# Side-chain swaps in a minibinder against a carboxymuconolactone decarboxylase family protein

The target is a bacterial carboxymuconolactone decarboxylase family protein.

Target sequence: MGSAYKPFSEAELERGRAMFLRIFGPDYGAELCEQLDQNDFNRQLMTRIAPEVWDQEVVDLKTMILCAIGIVTAARHDVGYFVRAGIHHGITREEMEAVIMLAGLEAGFPSAGEARRRLDEAYAAHQIMLDRLESDP

Starting binder: MSVSLFGVLANNGKEWFKSAFSQHLKDEYDIEPSEEELEEIVEEYLQYTRNNPELSFYDAMQEFLKEVAERLRQ

In silico complex, binder last:
């Protein structure tokens, strides 16, 4: 079946995967990449849009992750993805909670409450992943 | 309605594009395409960006949506 545009090359897909693995770690990042490699809209996000924003050295990666946590909290979206990235990069729960509370102050405390619940869920999910890796070497 | 990139990625990348483009067209051009028009617009964007790989995503989006807005005002 012909396409109205060039198919995504393996090189493009690998570049996107490498970025996700760097942000989210080799286990969770790989999970996200498998989910993304499902349709061309997802592939465009993985290979172009996300890398063009995240593949930069002006702001260090830990700081970018904390900024993302604040932005997503204020927008009332699920912070869990970035909490998982934070754990991978050694950002403490206390540091992430501080950013969540700042977002609550500036955008409304119900947003902070939602984000704290998602933070708890992300820590639980991270622990489940660790338990699976230990049990299935 | 805003939609987080990572919060909808798994099986809903198309939804991210629809939300982003809908908000852009409304905010910048005061245009609200129908659901069917929006479906067509995001499909056209994939073709546009793949055929203009030298443009950044941001520049490609800005130029594409300007052209769409001009078309929809006709």
């Amino acid at each position: 079946m012909g396409s109205a545009y060039k198919p995504f090359s393996e090189a493009e897909l690998e570049r996107g995967r490498a970025m996700f693995l760097r942000i989210f770690g080799p286990d969770y990042g790989a999970e996200l990449c498998e989910q993304l490699d499902q349709n061309d809209f997802n592939r465009q996000l993985m290979t172009r849009i996300a890398p063009e924003v995240w593949d930069q050295e002006v702001v260090d990666l830990k700081t970018m992750i904390l900024c993302a946590i604040g932005i997503v909290t204020a927008a009332r979206h699920d912070v869990g993805y970035f909490v998982r990235a934070g754990i991978h990069h050694g950002i403490t729960r206390e540091e992430m909670e501080a950013v969540i509370m700042l977002a609550g102050l500036e955008a409304g405390f119900p947003s902070a409450g939602e984000a704290r619940r998602r933070l708890d869920e992300a820590y639980a999910a991270h622990q489940i992943m660790l338990d699976r890796l230990e049990s299935d070497p | 309605m805003s939609v987080s990139l990572f919060g909808v990625l798994a099986n809903n990348g198309k939804e991210w594009f629809k939300s982003a483009f809908s908000q852009h067209l409304k905010d910048e051009y005061d245009i609200e395409p129908s659901e069917e028009e929006l479906e067509e617009i995001v499909e056209e964007y994939l073709q546009y960006t793949r055929n203009n790989p030298e443009l950044s995503f941001y520049d490609a989006m800005q130029e594409f949506l300007k052209e769409v807005a001009e078309r929809l005002r006709q």

All structures and binding effects described here are computed predictions, not measurements.

Round 1. The starting binder is the first parent, meaning the best design so far, and it receives Ser2→Gln, Arg50→Phe and Pro53→Asp. Ser2 hydrogen-bonds to target His77, and Pro53 grazes target Arg48. Arg50 lies against the target's Tyr5 and Phe8, hydrogen-bonds to its Lys6 and Pro7 backbone, and forms a salt bridge with its Glu12. The variant scores below the parent. Gln2 keeps only a backbone bond, Asp53 still grazes the target, and Phe50 packs without polar links. Losing arginine's bonds is a plausible cost, though the swaps are not separated.

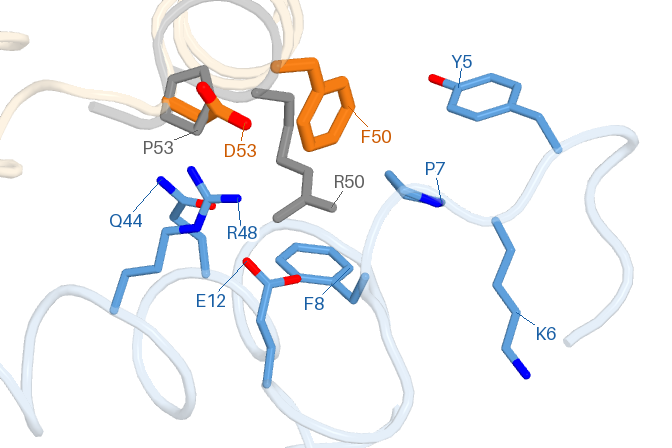
Arg50→Phe and Pro53→Asp near target Tyr5, Phe8, Glu12 and Arg48, with old side chains gray, new ones orange and target residues blue. The close-ups each come from a single predicted structure, whose polar contacts are dashed; the discussion ignores those that don't recur across predictions.

Round 2. The swaps are Thr49→Lys, Pro53→Gln and Leu55→Tyr. Thr49 hydrogen-bonds to target Gln44, while target Arg48 brushes Pro53 and shares a backbone hydrogen bond with Leu55. This design scores below the parent. Gln53 bonds to target Glu12, but the bonds at positions 49 and 55 disappear and binder Arg50 loses some contacts, probably outweighing that gain.

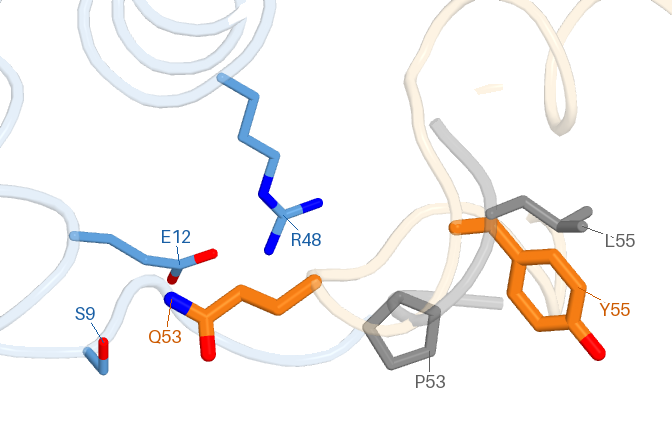
Pro53→Gln and Leu55→Tyr with target Ser9, Glu12 and Arg48.

Round 3. Gly13→Trp replaces a residue that makes a backbone hydrogen bond with target Asn42. The result scores below the parent. Tryptophan touches target Phe41, Asn42 and Leu45, but the bond is gone, and binder Leu5 and Phe6 lose contacts. The bulky ring may push the neighboring helix out of place.

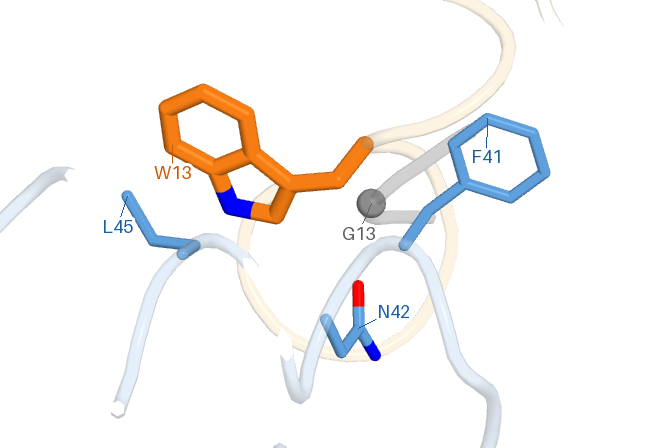
Gly13→Trp beside target Phe41, Asn42 and Leu45.

Round 4. Glu43→Met, Arg50→Phe and Phe57→Trp come together. Glu43 rests on target Phe41, Arg50 holds the target's N-terminal segment, and Phe57 meets target Ile49, Glu52 and Val53. The combination scores below the parent. Met43 and Trp57 keep the same partners, whereas Phe50 touches only target Tyr5 and binder Thr49 loses its hydrogen bond. Lost polar links are again the likely cost.

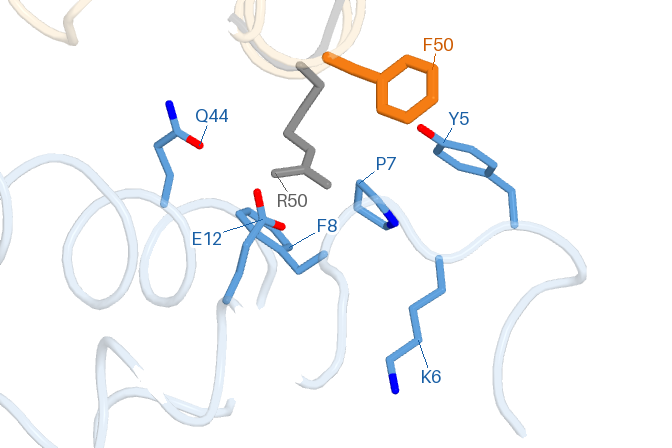
Arg50→Phe with target Tyr5, Lys6, Pro7, Phe8 and Glu12.

Round 5. Val42→Ala shortens a side chain in the binder's third helix that touches target Phe41. The design scores above the parent and replaces it. Alanine still reaches that ring, while binder Leu5 and Phe6 lose some packing. A smaller residue may fit more comfortably, but the contacts do not explain the gain.

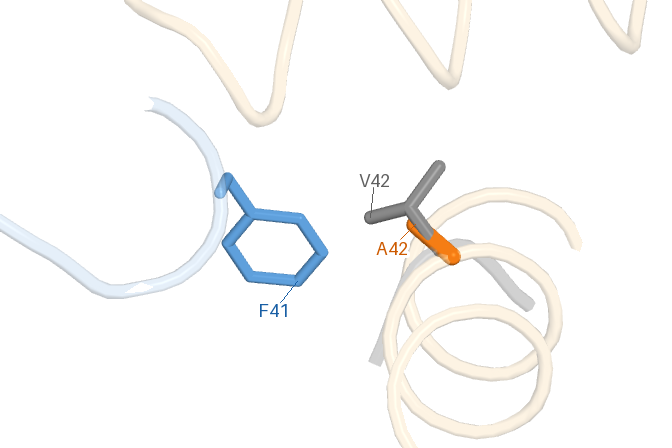
Val42→Ala next to target Phe41.

Round 6. The Ala42 parent receives Val8→Leu, Phe17→Tyr and Arg50→Met. Val8 has no lasting partner, Phe17 sits among target Phe41, Gln44, Leu45 and Ile49, and Arg50 makes its polar network. Together the swaps score below the parent. Leu8 remains unengaged, and Tyr17 keeps the packing while adding hydrogen bonds to target Gln44 and the Phe41 backbone. Met50 retains only target Phe8, so the missing arginine may outweigh those additions.

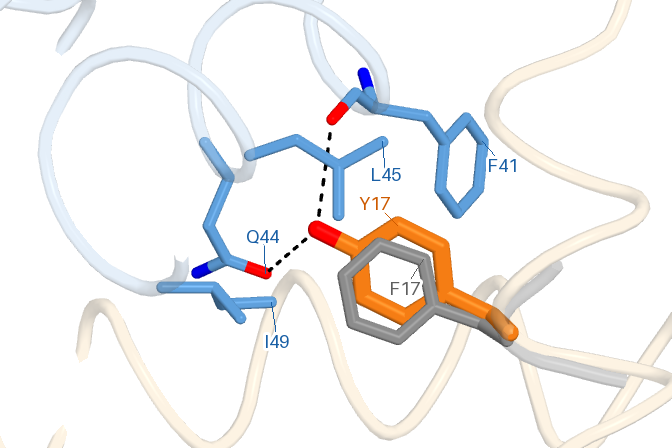
Phe17→Tyr among target Phe41, Gln44, Leu45 and Ile49.

Round 7. Phe6→Met changes a first-helix residue that has no consistent target contact in this parent. The variant scores about level with the parent, which stays. The binder shifts, and Met6 meets target Phe24, Tyr81 and Phe82, with a backbone hydrogen bond to that tyrosine. This aromatic patch seems to accept flexible methionine without rewarding it.

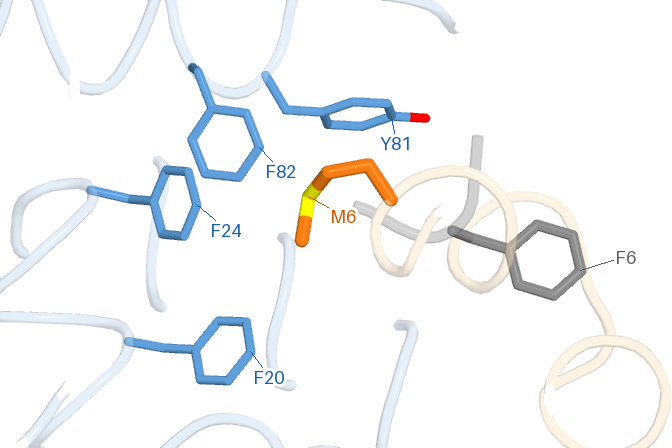
Phe6→Met near target Phe24, Tyr81 and Phe82, with the old binder laid onto the new pose.

Round 8. Leu5→Phe, Val8→Ala and Ala10→Met all fall in the first helix. Leu5 touches target Tyr81, and the other two lack regular partners. Scoring far above the parent, this design becomes the new one. Phe5 lies against target Phe20, Leu45 and Ala50, Met10 reaches target Gln35 and Tyr81, and Ala8 stays unengaged. Binder Phe6 and Leu9 also gain contacts, suggesting that larger hydrophobic side chains seat the whole helix better.

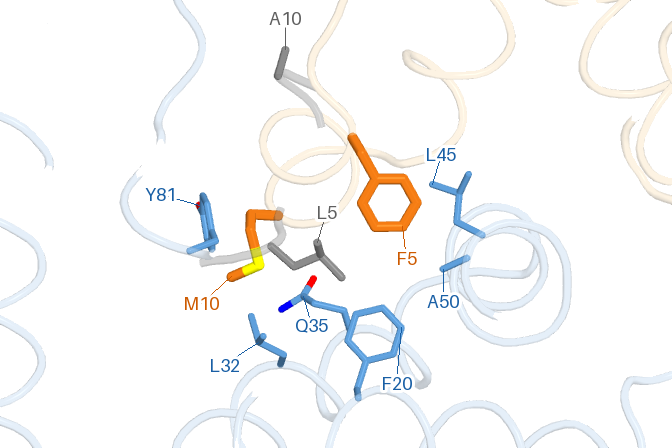
Leu5→Phe and Ala10→Met near target Phe20, Gln35, Leu45 and Tyr81, with the old binder laid onto the new pose.

Round 9. The parent, now carrying Phe5, Ala8, Met10 and Ala42, receives Leu46→Phe. Leu46 nestles among target Tyr5, Asp40, Phe41 and Gln44. The swap scores below the parent. The ring keeps those partners and adds target Phe8, but binder Ala42 loses target Phe41, hinting that extra bulk props the helix away.

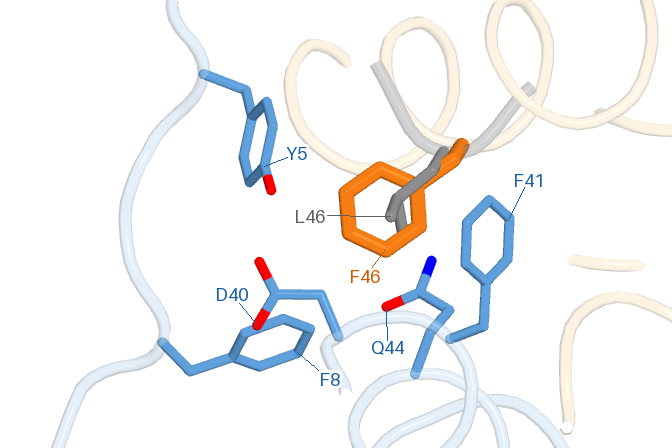
Leu46→Phe among target Tyr5, Phe8, Asp40, Phe41 and Gln44.

Round 10. Phe5→Leu restores the original residue where the ring touches target Phe20, Leu45 and Ala50. The reversal scores below the parent. Leucine reaches only target Leu45. This isolates a contribution from Phe5, probably because its ring spans more of the hydrophobic patch.

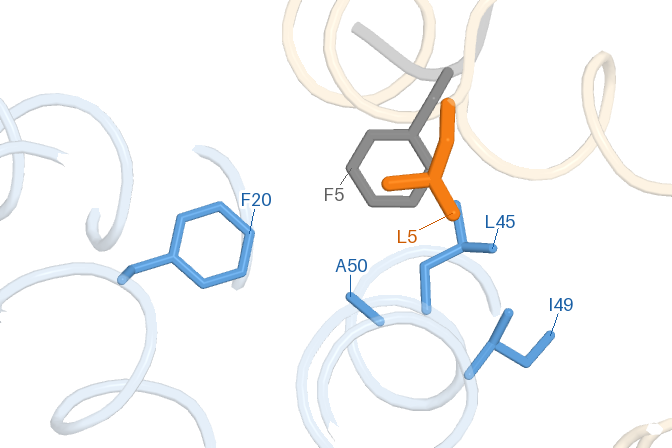
Phe5→Leu with target Phe20, Leu45, Ile49 and Ala50.

Round 11. Met10→Pro replaces the side chain lying against target Gln35 and Tyr81. It scores far below the parent. Proline keeps target Gln35 and gains a backbone bond with target Asn42 but misses the tyrosine, and binder Leu9 loses its own bond to that asparagine. With a rigid ring and no amide hydrogen, proline may distort the helix.

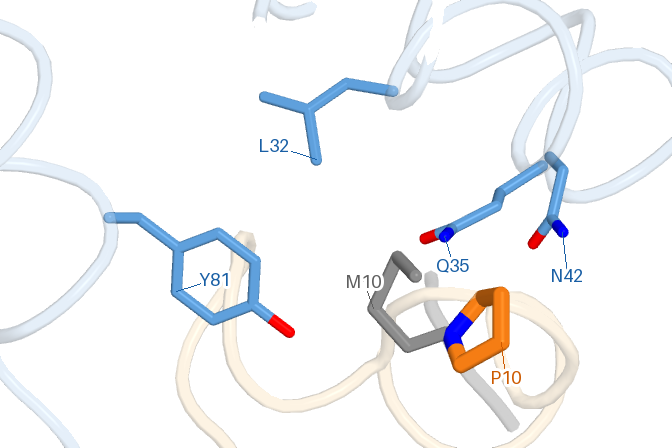
Met10→Pro near target Gln35, Asn42 and Tyr81.

Round 12. Glu43→Ile, Leu46→Val and Arg50→Gln alter the third helix, where Glu43 and Leu46 share target Phe41 and Arg50 pairs with target Glu12. The trio scores far below the parent. Ile43 moves to target Tyr5, Val46 loses target Asp40, and Gln50 keeps a bond to target Lys6 but no salt bridge. Binder Phe5 also leaves target Phe20, so several losses may add up.

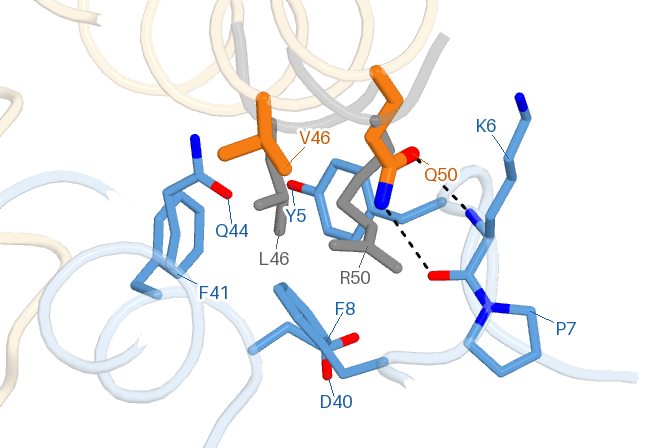
Arg50→Gln and Leu46→Val with target Tyr5, Lys6, Asp40 and Phe41.

Round 13. Leu46→Trp changes the residue between target Tyr5, Asp40, Phe41 and Gln44. This variant scores far below the parent. Tryptophan trades target Phe41 for target Phe8, and binder Arg50 comes off target Tyr5. Alongside round 9, this suggests a site that grows more crowded as the side chain enlarges.

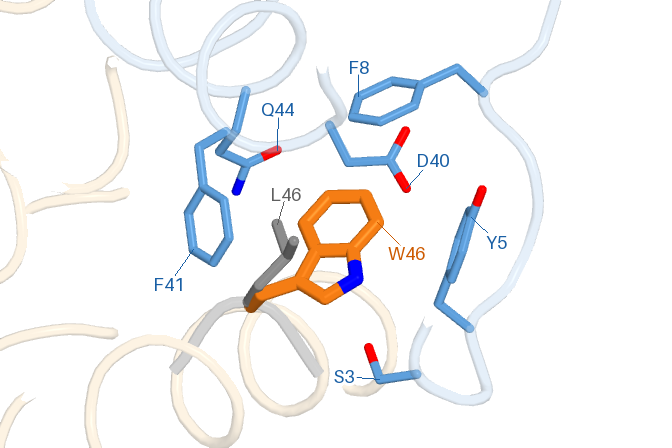
Leu46→Trp among target Tyr5, Phe8, Asp40, Phe41 and Gln44.

Round 14. The swaps are Leu9→Met, Phe17→Gln and Arg50→Ala. Leu9 touches target Gln35, Asn42 and Met46, Phe17 covers the patch around target Leu45, and Arg50 holds the target's N-terminal segment. The design scores far below the parent. Met9 turns toward target Phe20, Leu36 and Leu45. Gln17 bonds to target Gln44 but sheds hydrophobic packing, and Ala50 keeps only target Tyr5. Any of these could contribute.

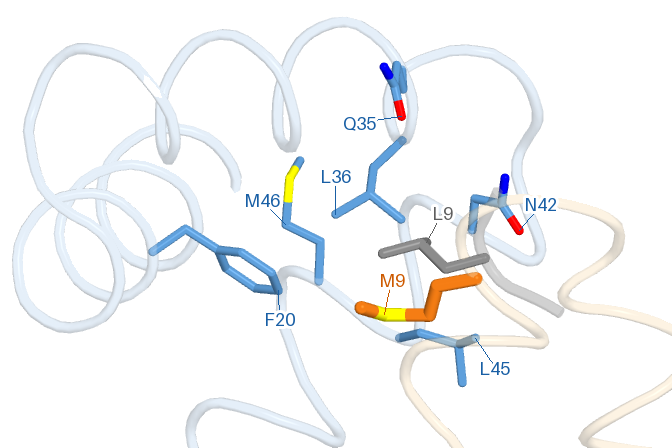
Leu9→Met near target Phe20, Gln35, Leu36, Asn42 and Leu45.

Round 15. Leu9→Phe, Met10→Arg and Pro53→Ala are combined. Leu9 has a backbone bond with target Asn42, Met10 meets target Gln35 and Tyr81, and Pro53 skims target Arg48. The result scores far below the parent. Ala53 changes little, and Arg10 bonds to target Tyr81 but leaves the glutamine. Phe9 lacks the backbone bond and contacts target Phe20, which binder Phe5 loses, so the two binder rings may compete.

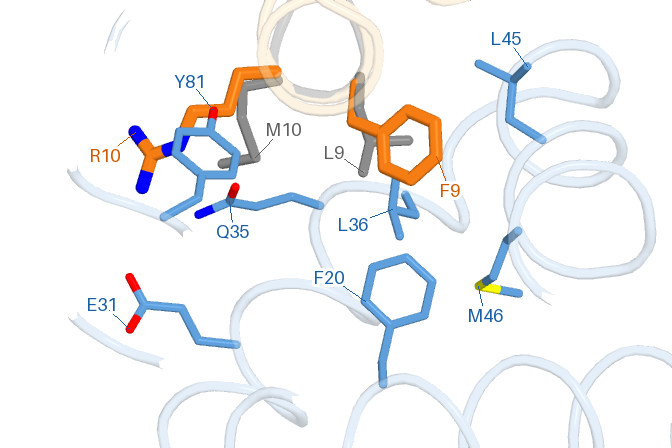
Leu9→Phe and Met10→Arg with target Phe20, Gln35, Leu45 and Tyr81.

Round 16. Ser4→Ala removes a hydroxyl from a loop residue resting on target His77. The swap scores far below the parent. Alanine keeps that contact, although binder Phe5 loses target Phe20. Local contacts do not explain so large a drop, but serine often caps the start of a helix and might do so here.

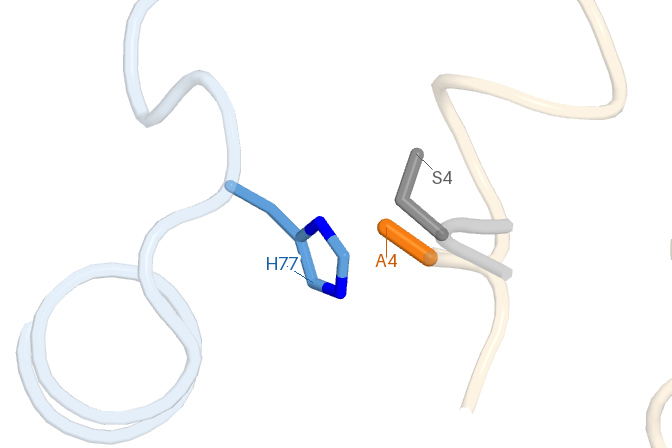
Ser4→Ala beside target His77.

Round 17. Lys14→Phe, Phe17→Leu and Asn51→Asp arrive together. Lys14 touches target Phe41, Phe17 spans target Phe41, Gln44, Leu45 and Ile49, and Asn51 brushes target Ala4 and Tyr5. This set scores far below the parent. Phe14 keeps its partner, Asp51 has none, and Leu17 misses target Gln44 and Ile49. Reduced coverage may matter, as may rearranged contacts along the first helix.

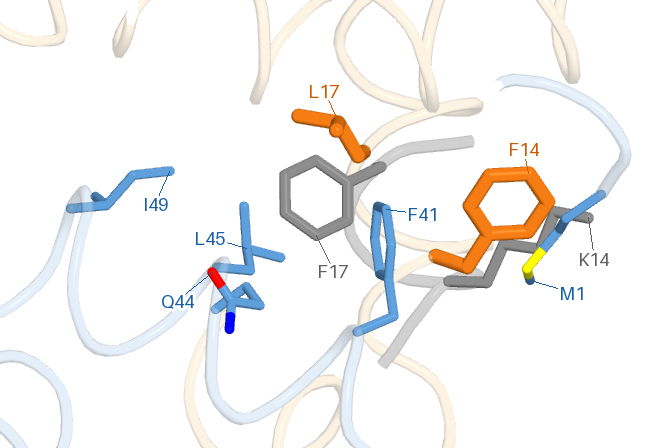
Phe17→Leu and Lys14→Phe with target Phe41, Gln44, Leu45 and Ile49.

Round 18. Leu9→Phe alone replaces the residue touching target Gln35, Asn42 and Met46. It scores far below the parent. Phe9 meets target Phe20, Leu45 and Met46 but gives up the backbone bond with target Asn42, while binder Phe5 loses target Phe20. This supports the competition suggested in round 15.

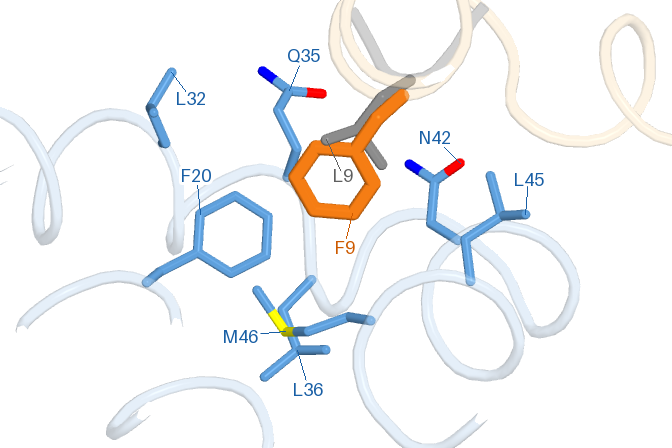
Leu9→Phe among target Phe20, Gln35, Asn42, Leu45 and Met46.

The best design overall comes from round 8. It carries Leu5→Phe, Val8→Ala, Ala10→Met and Val42→Ala, scores far above the start, and has a confidently predicted interface.

Final binder: MSVSFFGALMNNGKEWFKSAFSQHLKDEYDIEPSEEELEEIAEEYLQYTRNNPELSFYDAMQEFLKEVAERLRQ

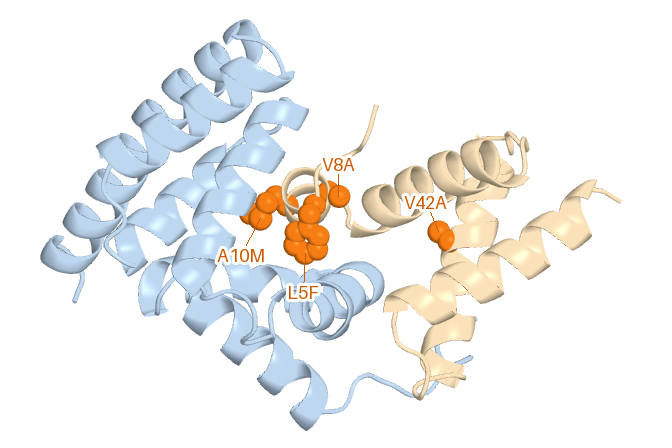
The final complex, with the target pale blue, the binder pale orange and side chains that differ from the start as orange spheres.

The predictions favor a hydrophobic first helix: aromatic Phe5 against target Phe20, Leu45 and Ala50, Phe6 in the patch around target Phe24 and Phe82, and flexible Met10 reaching target Gln35 and Tyr81. They also favor serine at binder position 4, leucine at 9 and glycine at 13, the latter two making backbone bonds with target Asn42.

Around target Phe41, the preferred binder has aromatic Phe17, small Ala42 and medium-sized Leu46, while its Trp16 and Phe57 cover target Ile49. Binder Thr49, Arg50 and Leu55 supply polar links to target Gln44, Glu12 and Arg48, respectively. Every design lacking Phe17 or Arg50 scores below its parent, although neither is ever swapped alone.

The predictions argue against large rings at binder positions 9, 13 and 46, proline at 10 and alanine at 4. Added contacts seem to help most when neighboring residues can keep their own.